# Nanobody mutations against an archaeal putative zinc ribbon domain-containing protein

Target sequence: MEGNPCESCNRPMHSEKNHGGGFAGNPYCDFCTDGDGNLNSFEEIRKGMVDFAVSRDDIGTREAQEVANQHLRKMPAWRHLYEAE

Starting nanobody, numbered sequentially along the chain: QVQLAESGGGLVQPGGSLRLSCSASGGIDVFLEVGWYRQAPGKQRELVASIKLNGGVTTNYADSVKGRFTISRDNVEKRVYLEMNNLKPEDTAVYYCNAAHYNSEYWGQGTQVTVSS

Backbone model:
């Protein structure tokens, strides 16, 4: 029924093609992975989300970064990067 | 605030051609994937063609349209097109543009394509 959410961005994956590399066992979606199904860097994914927020919501980069961080800190793939040192 | 707009639908004879166009407020180029879906009366919406914009350009087609339909993007006009050739009555449907960026997804209102004698 509902697709499994991507563990990098929370995108619902409704079909095999939505999974990285076209492999249904991949917990990451095709947007978050390269052509072989390997997870892209945190910096690349975060930048993509920031740029989209700036473009869509007409907000400043700092505000867009905060929105992206609020989303990504909840993701299984990235929460470890937000933990205190 | 993202608005998608489709155009190019209409009535055409079997064997004819149409080109659908999709644009978005703020530019279609900000999305990672754009696709065309269609829905005939009483049927479920189905993927027709999609084009991925992350990294290299990758296209995907439903088996029923391979060799007849072509999806493409124009980076200057910031549009995505679906060129439909050798149209058949079974291609009759409302065609919807879909655009996605990670966990965000948007749909247009649809444009009617009718293939009839």
């Amino acid at each position: 029924m509902e697709g499994n959410p991507c563990e990098s961005c929370n995108r619902p994956m409704h079909s095999e093609k939505n999974h990285g590399g076209g492999f249904a066992g991949n917990p990451y979606c095709d947007f978050c992975t390269d052509g072989d199904g390997n997870l892209n860097s945190f910096e690349e994914i975060r930048k993509g989300m920031v740029d989209f927020a700036v473009s869509r919501d007409d907000i400043g980069t700092r505000e867009a970064q905060e929105v992206a961080n609020q989303h990504l800190r909840k993701m299984p793939a990235w929460r470890h990067l937000y933990e205190a040192e | 605030q993202v608005q998608l707009a489709e155009s190019g639908g209409g009535l055409v004879q079997p064997g004819g051609s149409l080109r659908l166009s999709c644009s978005a407020s703020g530019g279609i180029d900000v999305f990672l994937e754009v696709g065309w879906y269609r829905q005939a009366p009483g049927k479920q919406r189905e993927l027709v063609a999609s084009i991925k914009l992350n990294g290299g350009v990758t296209t995907n087609y439903a088996d029923s349209v391979k060799g007849r339909f072509t999806i493409s993007r124009d980076n200057v006009e910031k549009r995505v097109y679906l060129e439909m050739n050798n149209l058949k009555p079974e291609d009759t449907a409302v065609y919807y543009c879909n655009a996605a960026h990670y966990n965000s997804e948007y749909w247009g209102q649809g444009t009617q394509v009718t293939v009839s004698s």

Every structure and every effect on binding described here is a computational prediction, not a measurement.

## Round 1: F31L/Y102G

What happens when two nanobody aromatics shrink, through F31L in CDR1 and Y102G in CDR3?

The pair is strongly disfavored against the starting design, which remains the template, the best design so far. Binder F31 lies against target F52, while Y102 nestles among target C9, F31, C32, I45, G48 and M49. The variant cannot be placed reliably. Glycine probably leaves that largely hydrophobic pocket empty, although F31L may contribute too.

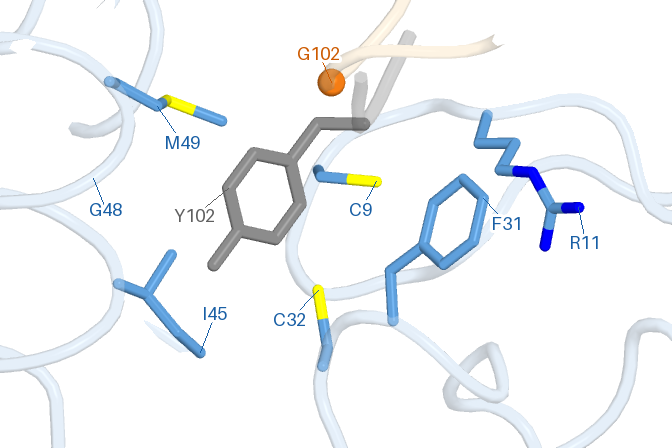
Y102G is laid onto the earlier pose near target C9, F31, I45 and M49, with the old side chain gray, the new residue orange and target residues blue. In every panel, a dashed line is a polar contact in that particular model; the text goes by what most predictions agree on, which may be fewer bonds.

## Round 2: H101L/N103H

How does CDR3 respond to H101L/N103H, on either side of its Y102?

The variant is far inferior by the score and is discarded. In the template, H101 hydrogen-bonds to the backbone of target G48 and rests on target F52, while N103 only grazes target C9, N10, R11 and H71. No dependable binding geometry emerges for the variant. Leucine's side chain cannot make that hydrogen bond, a plausible but unisolated cause.

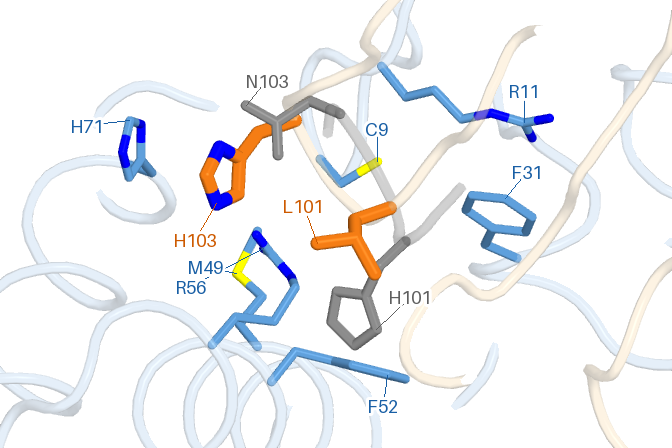
H101L/N103H is shown with target C9, M49, F52 and H71.

## Round 3: F31R/E33L

What follows from moving the charge in CDR1 with F31R/E33L?

The calculation heavily disfavors it, so the template stays. R31 still meets target F52 and adds a hydrogen bond to target S55. L33 keeps contact with target F31 but gives up the glutamate's salt bridge to target R11, along with its closeness to the like-charged target D30. The nanobody shifts, and its L32 trades target F31 for F52. The lost salt bridge may have helped fix the orientation.

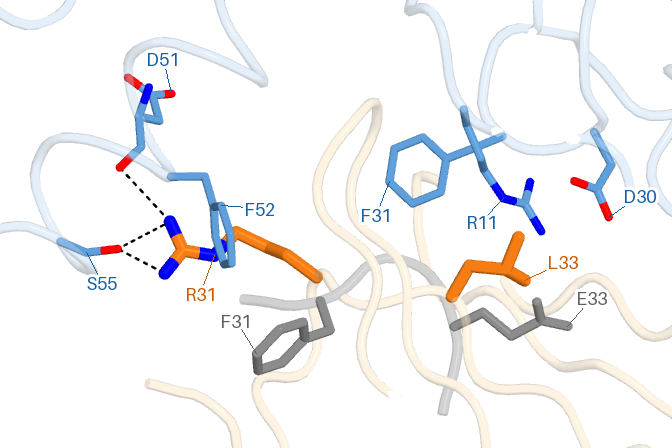
F31R/E33L is shown with target R11, D30, F31, F52 and S55.

## Round 4: G26A/L32R

How does CDR1 fare with G26A/L32R?

These mutations are predicted to destabilize the complex and are dropped. A26 brushes target S55, where glycine has no steady contact. R32 leans on target F31, as leucine does, and adds a hydrogen bond to its backbone. However, binder Y102 loses target I45, and binder Y106 loses its hydrogen bond to target R56. The gain in CDR1 seems to come at CDR3's expense.

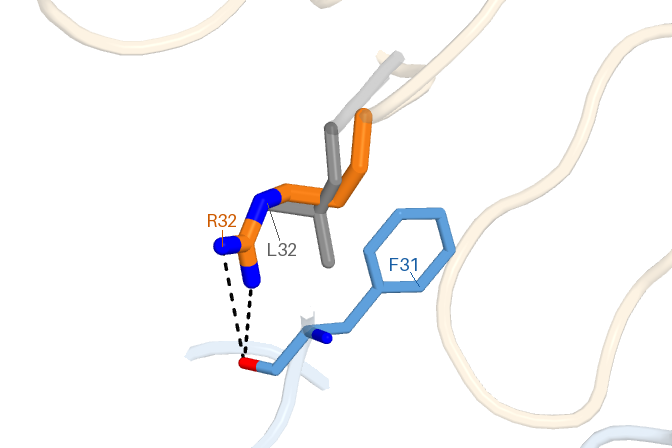
L32R is shown beside target F31.

## Round 5: S104G

What does S104G alone do in CDR3?

It is predicted to destabilize the complex greatly, and serine stays. S104 only skims target F52 and R56, yet the glycine variant has no trustworthy placement. Such light contacts do not explain the result. Glycine may loosen the loop that presents binder H101 and Y102.

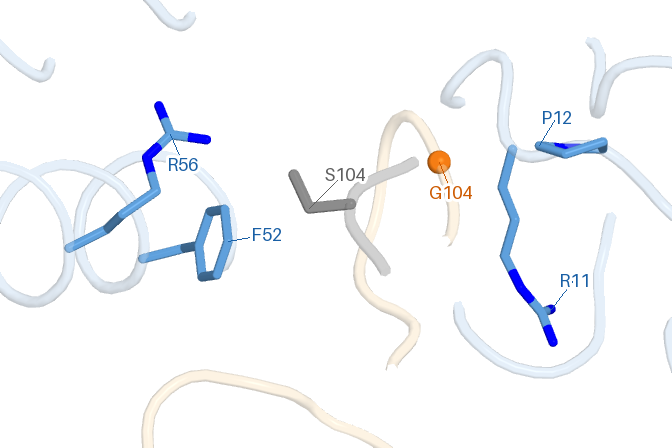
S104G is shown with target R11, P12, F52 and R56.

## Round 6: L32R/E33T/S104D

What comes of combining L32R/E33T in CDR1 with S104D in CDR3?

The result falls far below the template by the score and is set aside. Template L32 and E33 both touch target F31, and E33 pairs with target R11, a salt bridge that threonine cannot form. Aspartate adds a charge at the lightly engaged position 104. With the variant's orientation uncertain, the three effects cannot be separated.

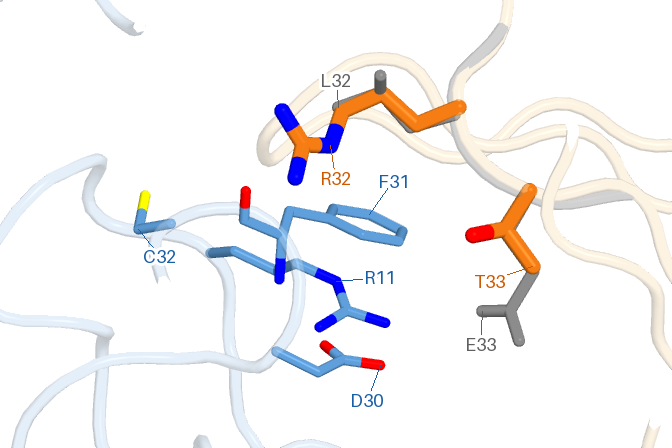
L32R/E33T is laid onto the earlier pose beside target R11, D30, F31 and C32.

## Round 7: G26A

What does G26A in CDR1 do by itself?

The calculation favors it, and it becomes the template. Alanine gains only a glancing contact with target S55, which hardly explains the improvement. It may instead restrict the backbone and steady CDR1. This result also points to L32R as the liability in round 4.

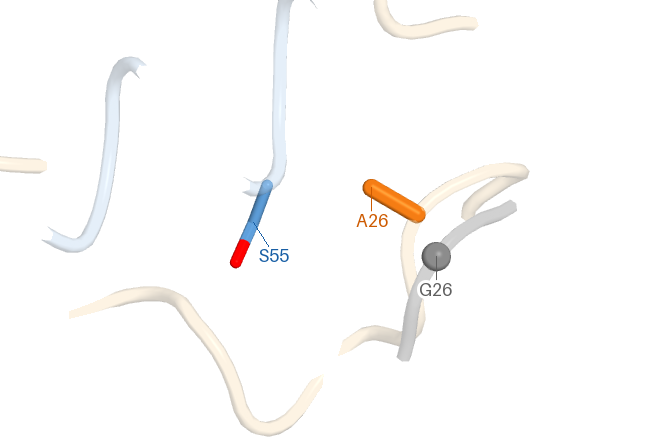
G26A is shown beside target S55.

## Round 8: A26K/F31L/L32F

How does CDR1 respond to A26K/F31L/L32F?

The variant is strongly disfavored and is not kept. K26 grazes target R56 instead of S55. L31 leaves target F52 for a faint contact with target F31, while F32 moves from target F31 to F52. Binder Y37 and E105 reach target H14, but binder V30 loses target F52 and H101 loses its bond to target G48. Exchanging the ring and the branched side chain appears to upset the fit, though the lysine may share the blame.

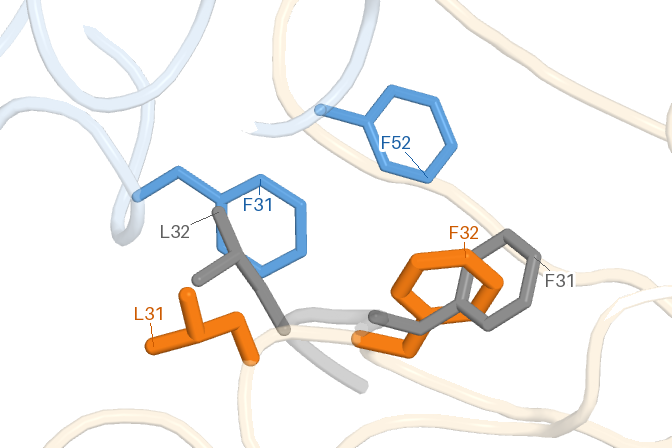
F31L/L32F is shown with target F31 and F52.

## Round 9: S104P/Y106D

What is the effect of S104P/Y106D, late in CDR3?

A large destabilization is predicted, leaving the template unchanged. There, S104 rests on target F52, and Y106 lies lightly against target F52 and R56. Aspartate could in principle pair with that arginine, but the variant finds no convincing arrangement. Proline may distort the loop, or aspartate may be too short to help.

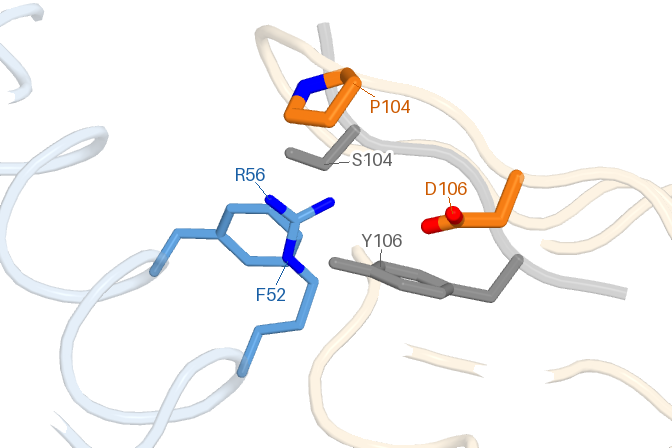
S104P/Y106D is shown with target F52 and R56.

## Round 10: L32F/Y102P/S104G

Where does L32F in CDR1 lead when joined by Y102P/S104G in CDR3?

By the score, the combination is greatly inferior, and it is dropped. It alters L32 against target F31, Y102 in the pocket and S104 against target F52, and the complex is no longer well defined. Proline is unlikely to fill the tyrosine's space, but S104G was damaging alone, so neither other mutation can be judged here.

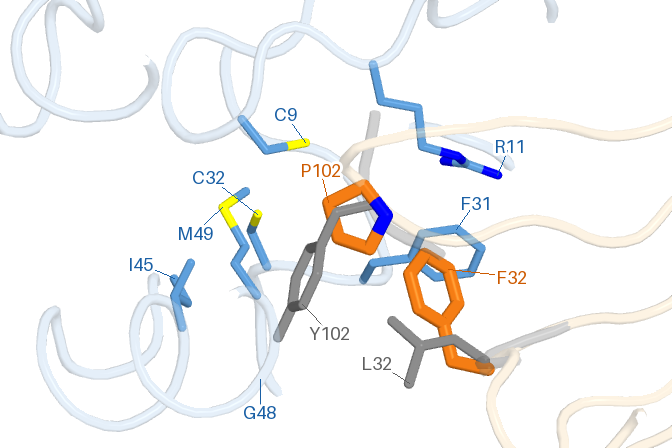
L32F/Y102P is laid onto the earlier pose near target C9, F31, I45 and M49.

## Round 11: A26S/S104F

How do a hydroxyl in CDR1 and a ring in CDR3, A26S/S104F, compare with the template?

The calculation rates them about level with it, so the template is retained. S26 brushes target S55 just as alanine does. F104 keeps target F52 and also lies against target R56. Position 104 apparently has room for bulk, although the extra contact brings no net gain in this pairing.

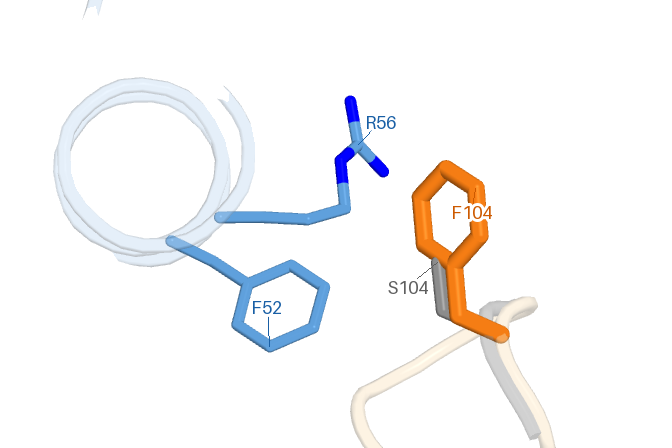
S104F is shown with target F52 and R56.

## Round 12: Y102W/S104A

What happens when one CDR3 residue grows and another shrinks, in Y102W/S104A?

The pair is sharply disfavored and goes no further. Template Y102 fits between target residues including C9, F31 and M49, and S104 touches target F52, but the variant's placement is unreliable. Tryptophan may be too large for the pocket, though the loss of serine's hydroxyl could also matter.

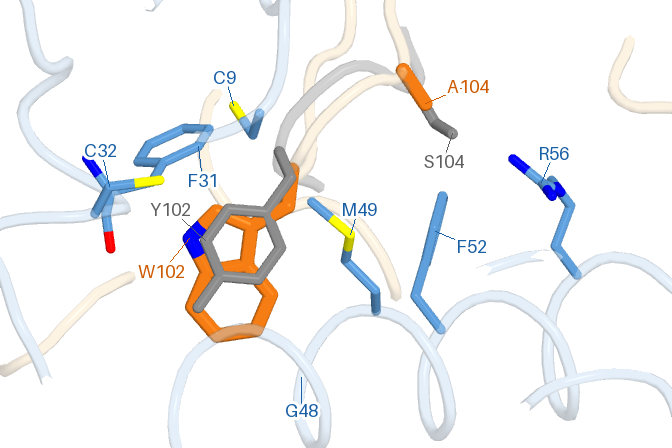
Y102W/S104A is shown with target C9, F31, M49, F52 and R56.

## Round 13: V30I/N103H

What do V30I in CDR1 and N103H in CDR3 do together?

They are predicted to stabilize the complex, and both enter the template. The longer I30 keeps target F52 and reaches target S55. Where asparagine contacts target N10, H103 also lies against target M49 and H71 and hydrogen-bonds to the latter. Its ring offers both surface and polarity, though either mutation could drive the gain. H101L now looks the likelier problem in round 2.

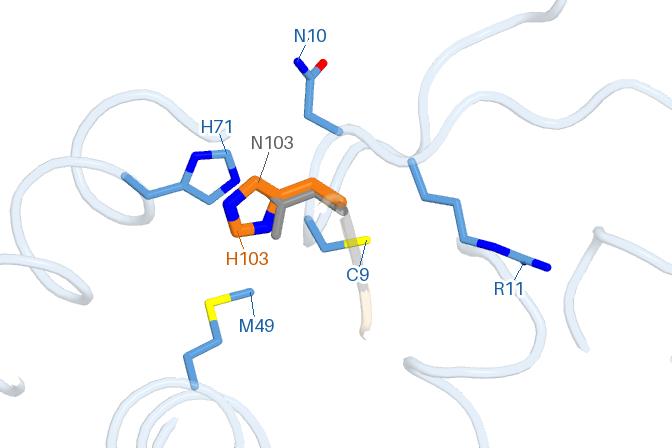
N103H is shown with target C9, N10, R11, M49 and H71.

## Round 14: A100E/S104R/Y106E

How does CDR3 fare with the added charges of A100E/S104R/Y106E?

This variant is superior by the score and takes over as the template. E100 preserves alanine's contact with target F31 and adds a salt bridge to target R11. R104 stays against target F52 and pairs with target D57, despite the like charge of target R56 nearby. E106 replaces tyrosine's hydrogen bond to that arginine with a salt bridge.

Binder I30 also moves from target S55 to R56, and H101 settles against target G48. Complementary charges around the hydrophobic center probably explain the gain, but no single mutation can be credited.

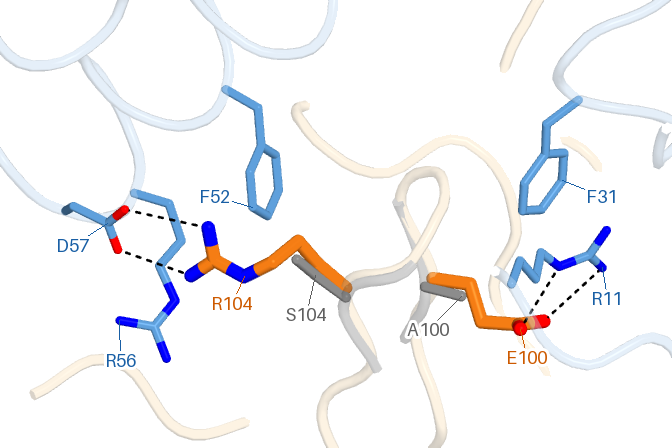
A100E/S104R is shown with target R11, F31, F52, R56 and D57.

## Round 15: Y102I

What changes when Y102I puts a branched hydrocarbon in place of the CDR3 tyrosine?

The complex is predicted to be much less stable, so tyrosine stays. Isoleucine retains target C9 and M49 but loses target F31, C32, I45 and G48. This single mutation suggests that the pocket needs tyrosine's length and flat shape as well as hydrophobicity. That fits the results with glycine, proline and tryptophan, although those came with other mutations.

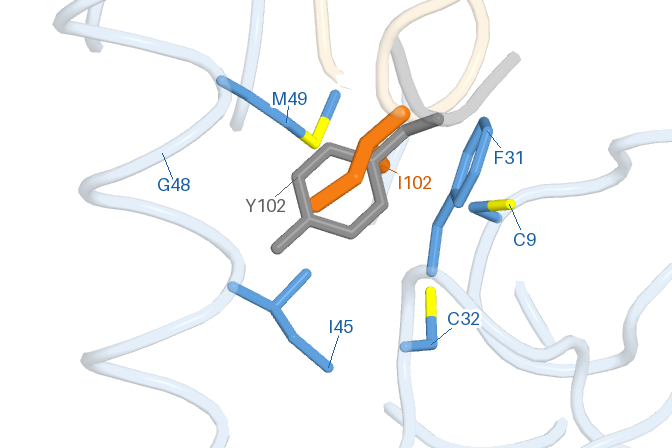
Y102I is shown with target C9, F31, C32, I45, G48 and M49.

## Round 16: E33W/H103L/R104W

What results from hydrophobic side chains in CDR1 and CDR3, through E33W/H103L/R104W?

The calculation disfavors the set, and the template stands. W33 keeps target F31 but loses the salt bridge to target R11. L103 still touches target H71, without the hydrogen bond or the contact with target M49. W104 spreads over target M49, F52, R56 and H71 but cannot pair with target D57, and binder E106 loses its bridge to target R56. The added surface apparently fails to repay these polar losses.

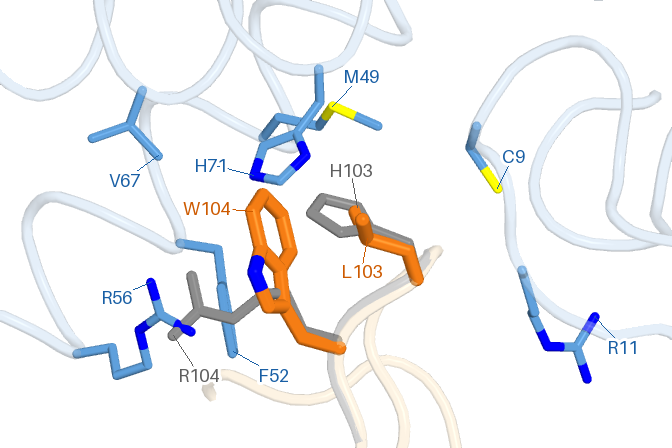
H103L/R104W is shown with target M49, F52, R56 and H71.

## The resulting design

The best design comes from round 14 and carries G26A/V30I/A100E/N103H/S104R/Y106E. It is far superior to the start by the score, and its interface is predicted with confidence.

Its sequence: QVQLAESGGGLVQPGGSLRLSCSASAGIDIFLEVGWYRQAPGKQRELVASIKLNGGVTTNYADSVKGRFTISRDNVEKRVYLEMNNLKPEDTAVYYCNAEHYHREEWGQGTQVTVSS

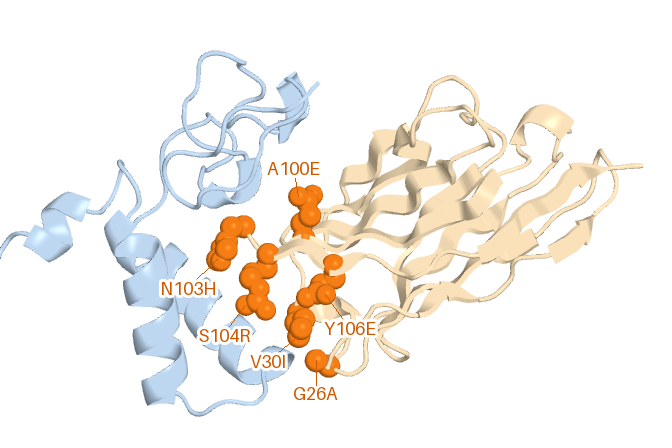
The whole final complex is shown with the target pale blue, the nanobody pale orange and the side chains that differ from the start as orange spheres.

## What this target wants

At the center, the predictions favor tyrosine at binder position 102, filling the pocket around target C9, F31, I45 and M49. They favor histidines on both sides, with H101 bonding to the target G48 backbone and H103 to target H71. In CDR1, the preferred design places hydrophobic I30 and F31 against target F52 and L32 against target F31, with a small alanine at 26.

Around this core, the calculation favors matched charges: binder E33 and E100 for target R11, E106 for target R56, and R104 for target D57. Binder K52 pairs with target D30 and N60 hydrogen-bonds to target K17, although neither is tested by mutation.

The clearest predicted liabilities are isoleucine at 102 and glycine at 104, each tested alone, followed by arginine at 32. Combinations that replace binder F31 or H101, or trade salt bridges for hydrophobic bulk, are also disfavored.